Fitting a minibinder to a lipocalin-family protein

How does a small helical protein cover a surface where aromatic rings lie beside charged and polar groups? Burying rings is generally favorable, but polar groups give up water when covered and need suitable partners in return. The target, a lipocalin/cytosolic fatty-acid binding domain-containing protein from Cytophagales, poses this problem with loops rich in aromatic side chains next to largely polar strands.

Target sequence: MIYLTKEEKAKFEVVSHVDLNKYLGKWYEIAHLPFKFEDGCSNITATYTLNNNGSISVLNERMKDGKTKQATGKAKVVDKNSGAKLKVTFFWPFYGDYWIIKLDENYSYSVVGTPNRKFLWILSRTKQIDSELNSELIEFAKSKGFNVDNLIKTSHN

The starting binder, 69 residues long: MKEELKKLAEKVYDYLEKNYPDEINPFAFFVFRLMYINPELSKKEKLIFLFRYLKEEGMLPEFAEKYLQ

Computed backbone of the complex, before any changes:
Amino acid sequence: MIYLTKEEKAKFEVVSHVDLNKYLGKWYEIAHLPFKFEDGCSNITATYTLNNNGSISVLNERMKDGKTKQATGKAKVVDKNSGAKLKVTFFWPFYGDYWIIKLDENYSYSVVGTPNRKFLWILSRTKQIDSELNSELIEFAKSKGFNVDNLIKTSHN
Amino acid sequence: MKEELKKLAEKVYDYLEKNYPDEINPFAFFVFRLMYINPELSKKEKLIFLFRYLKEEGMLPEFAEKYLQ
């Protein structure tokens, strides 16, 4: 991912509205951009629940070497207009951006990225999505400046 | 000691926001992926792991280097 100009960062658009209650629950990770320290996990999920105090709990689960591993975190919505910009932490106070840039009208899939285009996730309510939808989401991410050539597919059994 | 670690983490986060604002959000998600993979680490161990990564990237503030050795 190349460094973006100030104007290119300002043009990073999110979806216009997210109903948080419809967004909660379990999401399967279909694909992601690689990190420097990849570890070859499968069955990656993120589950979002709303706490009584208005904060969002995050449960991330994965399978590695036949064993289920978990991590817990917190998220918060940081823009009241769209509800599409969140910050997420698994180790306070280190927050990362979670910006929803494409969202199905029935909340069946979501494309999430960071403004600098270094991180991208394709999420689904189902463990798999059909190939036509997958191609559409990848082309969407490419059109928004993400380097999708390195996208890693996450397996689910 | 828990409060001392929290203050240290806050100082490092503030340093990153000031000096590496374009790197902090992507870095935080990178750290979250690593912490997700290693959920059994203590809070201090996670922070030291983060400091080692920051040092390798040339982003570790001087005041945090003593915690690496």

All structures and outcomes here are computed predictions, and experiments might show something different. Each step mutates the incumbent, meaning the best binder design so far.

Problem. Binder E10, in helix 1, rests against target W92. Can E10D be regarded as beneficial for engaging the target?

Solution. No, it is predicted to be strongly detrimental. The binder can no longer be placed with confidence. Aspartate keeps the charge but is one methylene shorter, so reach toward the tryptophan may matter.

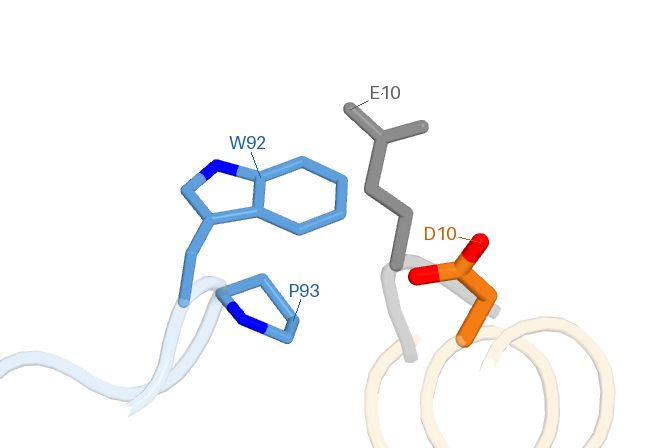
E10D beside target W92 and P93, with the old side chain gray, the new one orange and target residues blue. Throughout, dashed lines are the polar contacts of just the one model drawn; the text counts only contacts that most of the models share.

Problem. Binder Y13, also in helix 1, lies against target P93 and F94. Is Y13L a gain, a loss or neutral for binding?

Solution. A large predicted loss. No reliable bound arrangement emerges. Leucine is hydrophobic, but it probably cannot replace the broad ring face that tyrosine offers this loop.

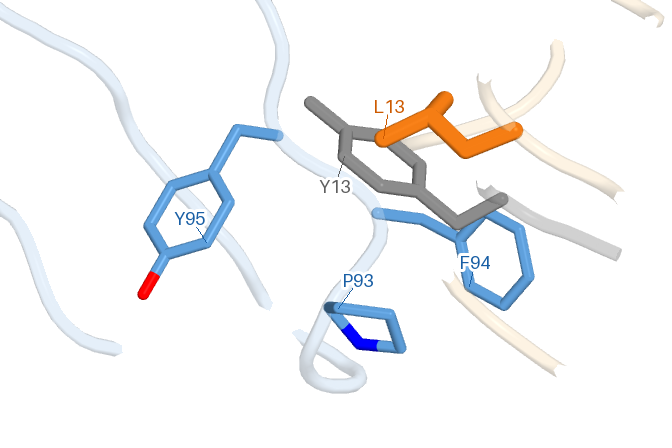
Y13L with target P93, F94 and Y95.

Problem. Binder N25, in helix 2, touches target D97 and hydrogen-bonds to it. Does N25R weaken or strengthen binding?

Solution. It weakens predicted binding. Arginine forms a salt bridge with D97, and binder I37 gains contact with target F37. A long, flexible side chain is costly to immobilize, which may make this ion pair a poor trade for a compact hydrogen bond.

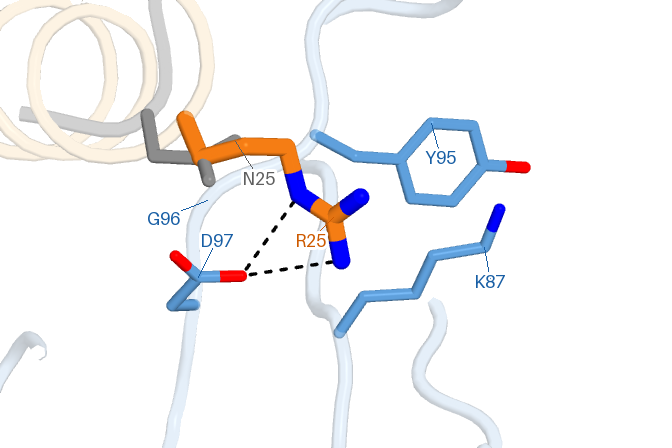
N25R with target K87, Y95, G96 and D97.

Problem. Binder L16, in helix 1, has no lasting contact with the target. Does L16E make the association less stable?

Solution. Yes, the modelled association becomes less stable. Glutamate finds no steady partner either, and binder N25 loses its hydrogen bond to target D97. The effect seems indirect, perhaps arising from disturbed packing between the binder's helices.

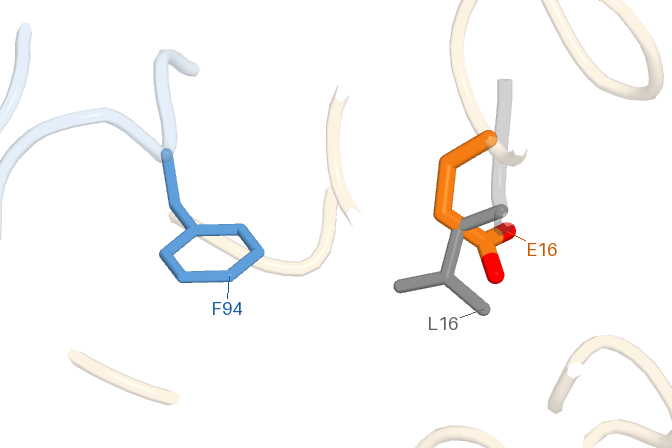
L16E with target F94.

Problem. Binder N25 still has its hydrogen bond to target D97 in the incumbent. Can N25Y be considered beneficial?

Solution. No, it is computed to be detrimental. Tyrosine touches D97 without the hydrogen bond, and binder R33 comes close to the similarly charged target R62. Like arginine, tyrosine may be too large for this spot.

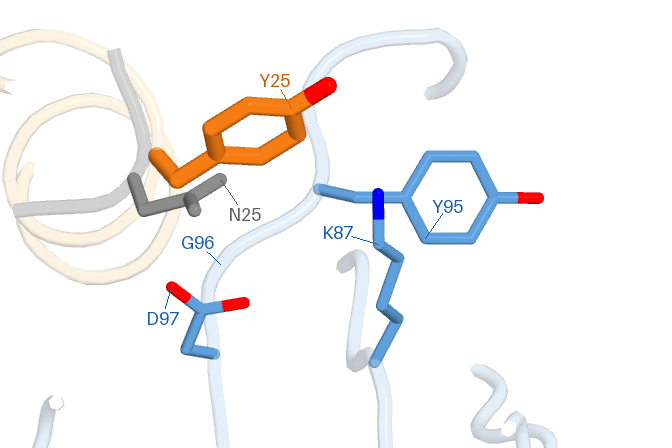
N25Y with target K87, Y95, G96 and D97.

Problem. Binder L47, in helix 3, contacts target F91 and F94. Would you label L47V a gain, a loss or neutral?

Solution. A loss, and predicted to be large. Valine keeps F91 but loses F94, suggesting that leucine's length is needed to span the rings.

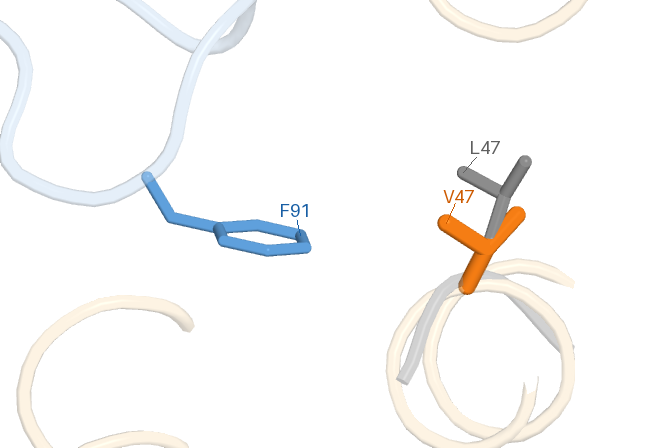
L47V near target F91, with the old binder laid onto the new pose.

Problem. Binder A28, in helix 2, only grazes target F94, Y95 and G96. Does A28L weaken or strengthen binding?

Solution. It weakens binding in the model, so the starting design remains the incumbent. Leucine settles against F94, binder Y13 reaches target Y95, and binder E17 forms a salt bridge with target K87. These added contacts do not explain the decline.

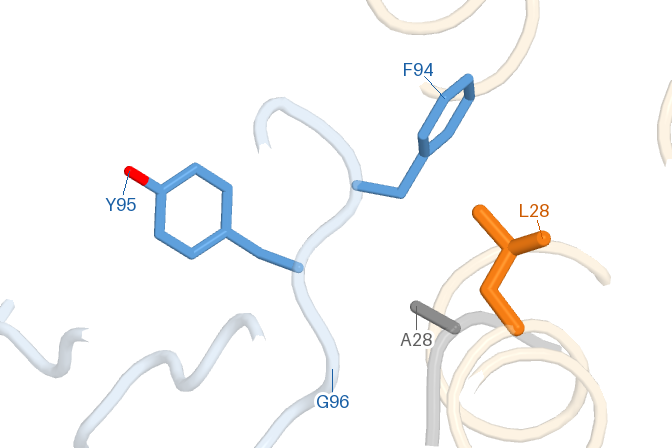
A28L with target F94, Y95 and G96.

Problem. Binder Y36, in helix 2, leans on R62 and A71 in the target's strands. Does Y36F make the association less stable?

Solution. No, predicted stability rises, and this variant becomes the incumbent. The binder shifts, the ring now also meets target N60, K69 and Q70, and binder M35 reaches target F90. Removing the hydroxyl probably lets the ring settle against the strands without burying an extra polar group.

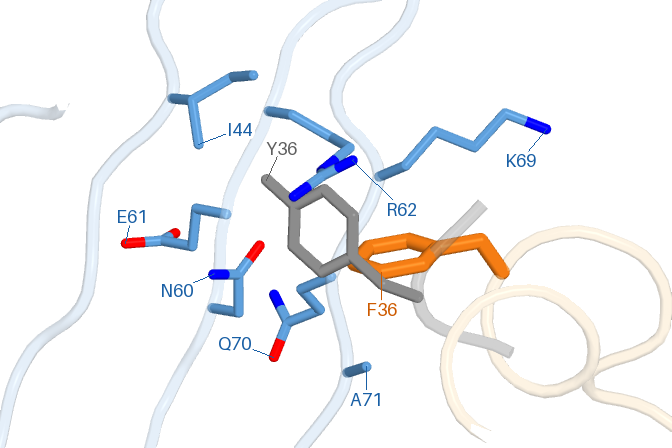
Y36F among target N60, R62, K69, Q70 and A71.

Problem. Binder F32, in helix 2, contacts target N60, R62 and F90. Can F32Q be regarded as beneficial?

Solution. No, it is predicted to be inconsequential and is not kept. Glutamine retains only the F90 contact, which suggests that the ring adds little beside the polar N60 and R62.

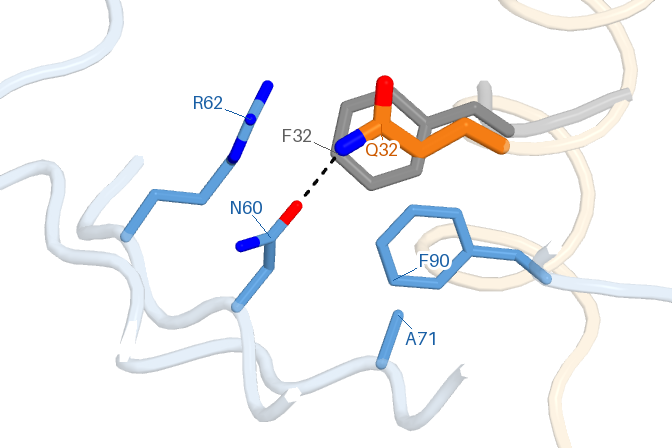
F32Q with target N60, R62, A71 and F90.

Problem. Binder E57, in helix 3, forms a salt bridge with target K36 in the starting design but now only brushes it. Is E57W a gain, a loss or neutral?

Solution. A large computed loss. Tryptophan lies against K36. Despite gains elsewhere, binder P26 loses target F35 and binder M35 loses target F90. The bulky ring may unsettle the fit while removing a charge that complements the lysine.

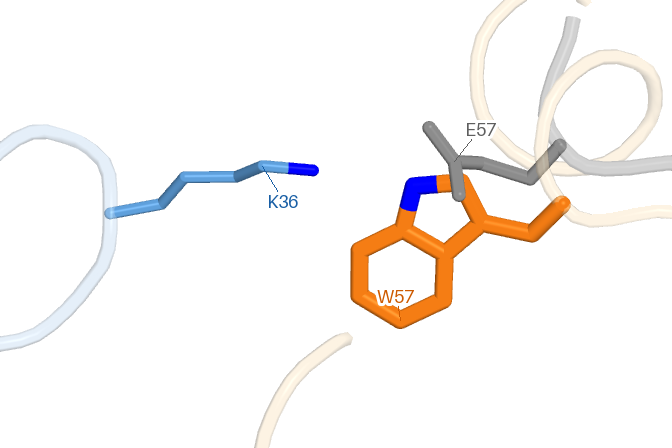
E57W beside target K36.

Problem. Binder R33, in helix 2, touches target F37 and hydrogen-bonds to its backbone. Does R33E weaken or strengthen binding?

Solution. It strengthens predicted binding, making Y36F+R33E the incumbent. Glutamate still touches F37 and forms a salt bridge with target R62. Complementing that arginine apparently outweighs both the lost hydrogen bond and the nearby negative charge of target E38.

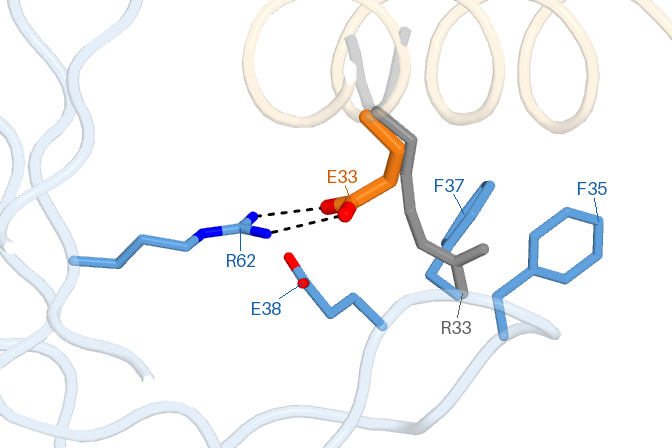
R33E with target F35, F37, E38 and R62.

Problem. Binder F36 covers target N60, R62, K69, Q70 and A71. Does F36E make the association less stable?

Solution. Yes, far less stable in the prediction. A salt bridge to R62 replaces all of the ring's packing. Some contacts appear elsewhere, but binder F29 loses target F119 and binder V31 loses target F94. Although this patch carries positive charges, it seems to prefer a nonpolar cover at this position.

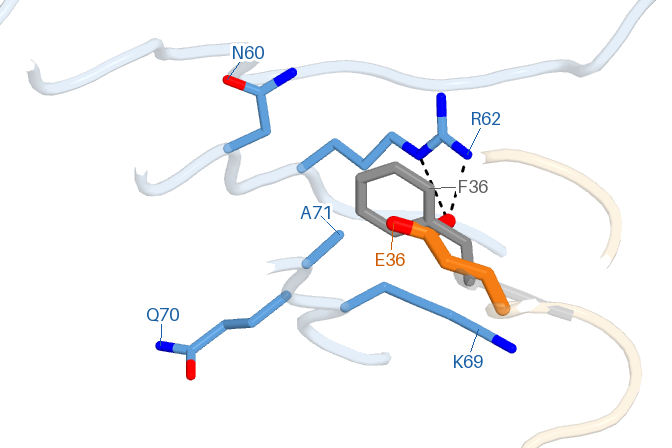
F36E with target N60, R62, K69, Q70 and A71.

Problem. With binder F36 still on that same strand patch, can F36W be regarded as beneficial?

Solution. No, it is expected to be strongly detrimental. Tryptophan keeps the same partners and adds target E61, so the contacts alone do not account for the result. Its larger ring or polar NH may be hard to accommodate.

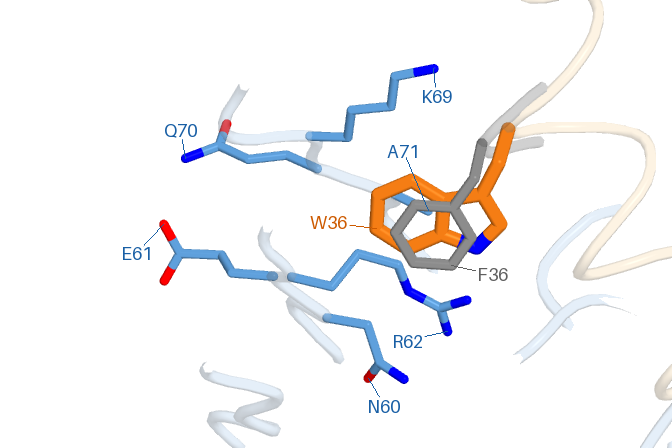
F36W with target N60, E61, R62, K69, Q70 and A71.

Problem. Binder F30, in helix 2, sits against target F37. Is F30H a gain, a loss or neutral?

Solution. A large loss in predicted binding. Histidine still touches F37, so no missing contact explains it. A smaller, more polar ring is plausibly a poorer partner for phenylalanine.

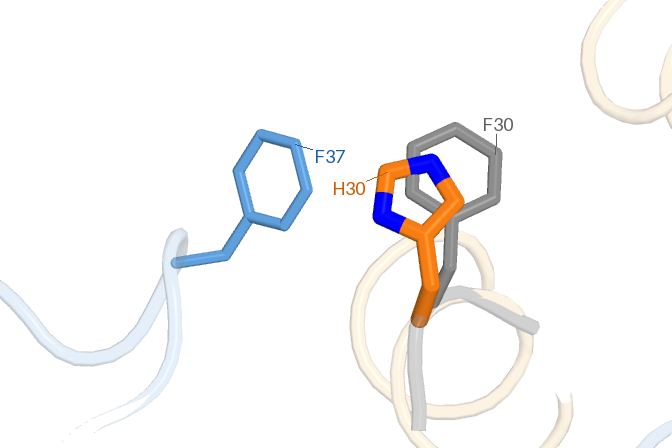
F30H beside target F37.

Problem. In the Y36F+R33E incumbent, binder F32 touches target N60 and F90. Does F32Q weaken or strengthen binding here?

Solution. It strengthens modelled binding and joins the incumbent. Glutamine keeps F90 and hydrogen-bonds to N60, while binder V31 trades target F94 for F90. The same mutation is neutral before R33E, so the neighboring salt bridge may arrange the site in a way that permits this hydrogen bond. A mutation's value can depend on its surroundings.

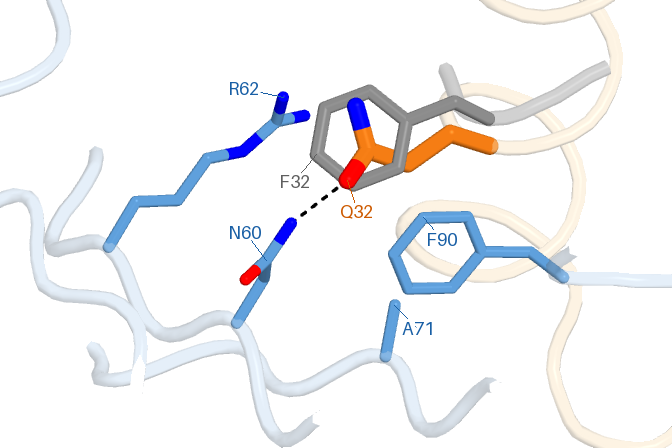
F32Q with target N60, R62, A71 and F90.

Problem. Binder N25 now hydrogen-bonds to the side chain and backbone of target D97 and nestles against target D97, T114 and F119. Does N25S make the association less stable?

Solution. Yes, computed stability falls. Serine keeps the hydrogen bonds but loses the packing. Polar contacts form elsewhere, while binder E10, F29 and F30 lose target P93, F35 and F37, respectively. Taken with arginine and tyrosine, this suggests that asparagine has the size to hydrogen-bond and fill the space at once.

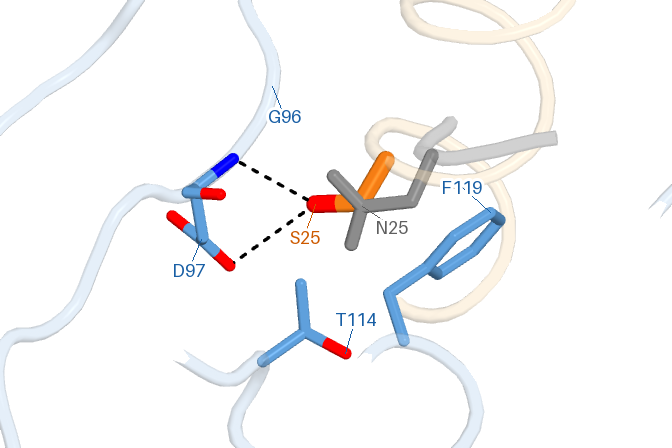
N25S with target G96, D97, T114 and F119.

Problem. Binder E10 now lies along target W92 and P93. Can E10Q be considered beneficial?

Solution. No, its predicted effect is inconsequential, and the incumbent stays. Glutamine preserves those contacts, and binder V31 regains target F94. Compared with E10D, though on a different background, this points to length mattering more than charge.

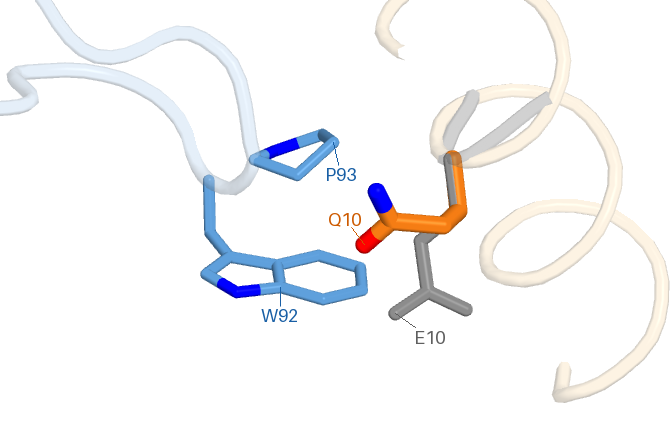
E10Q beside target W92 and P93.

Problem. Binder F36 continues to span target N60, R62, K69, Q70 and A71. Would you label F36L a gain, a loss or neutral?

Solution. A large predicted loss. Leucine no longer reaches N60 or R62, and binder V31 and M35 both lose target F90. Hydrophobicity alone seems insufficient without the breadth of a flat ring.

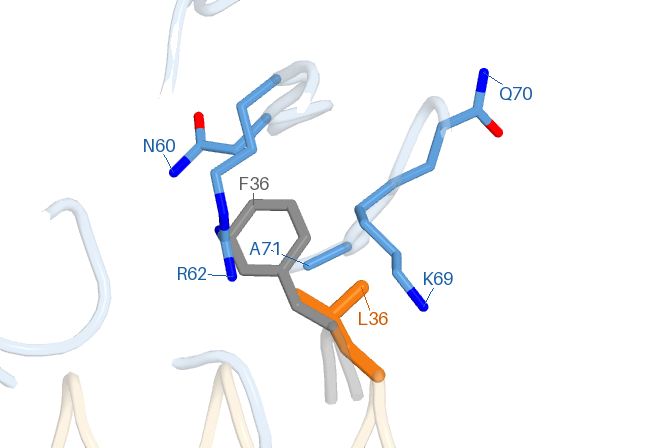
F36L with target N60, R62, K69, Q70 and A71.

The best design overall is Y36F+R33E+F32Q. It is predicted to bind far better than the start, and its interface is modelled with confidence.

Final sequence: MKEELKKLAEKVYDYLEKNYPDEINPFAFFVQELMFINPELSKKEKLIFLFRYLKEEGMLPEFAEKYLQ

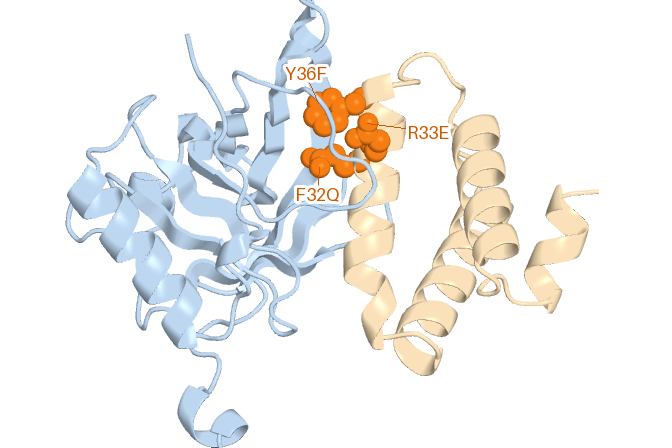
The whole final complex, with the target pale blue, the binder pale orange and the side chains changed by Y36F+R33E+F32Q as orange spheres.

The predictions favor a binder that covers the target's aromatic loops with side chains of sufficient reach. Binder Y13 offers a ring to target P93 and F94, binder L47 spans target F91 and F94, and binder F30 gives target F37 a nonpolar partner. Either glutamate or glutamine at binder position 10 can lie along target W92.

Against the strands, the predictions favor closely matched chemistry along binder helix 2: asparagine at 25 for target D97, glutamate at 33 for target R62 and, alongside that glutamate, glutamine at 32 for target N60. At binder position 36, a plain phenyl ring does better than every alternative tried.

They disfavor shortening the side chains that meet the loops, adding bulk at binder positions 25, 28, 36 or 57, putting a negative charge at 16, and giving up a well-fitted side chain merely to gain a salt bridge.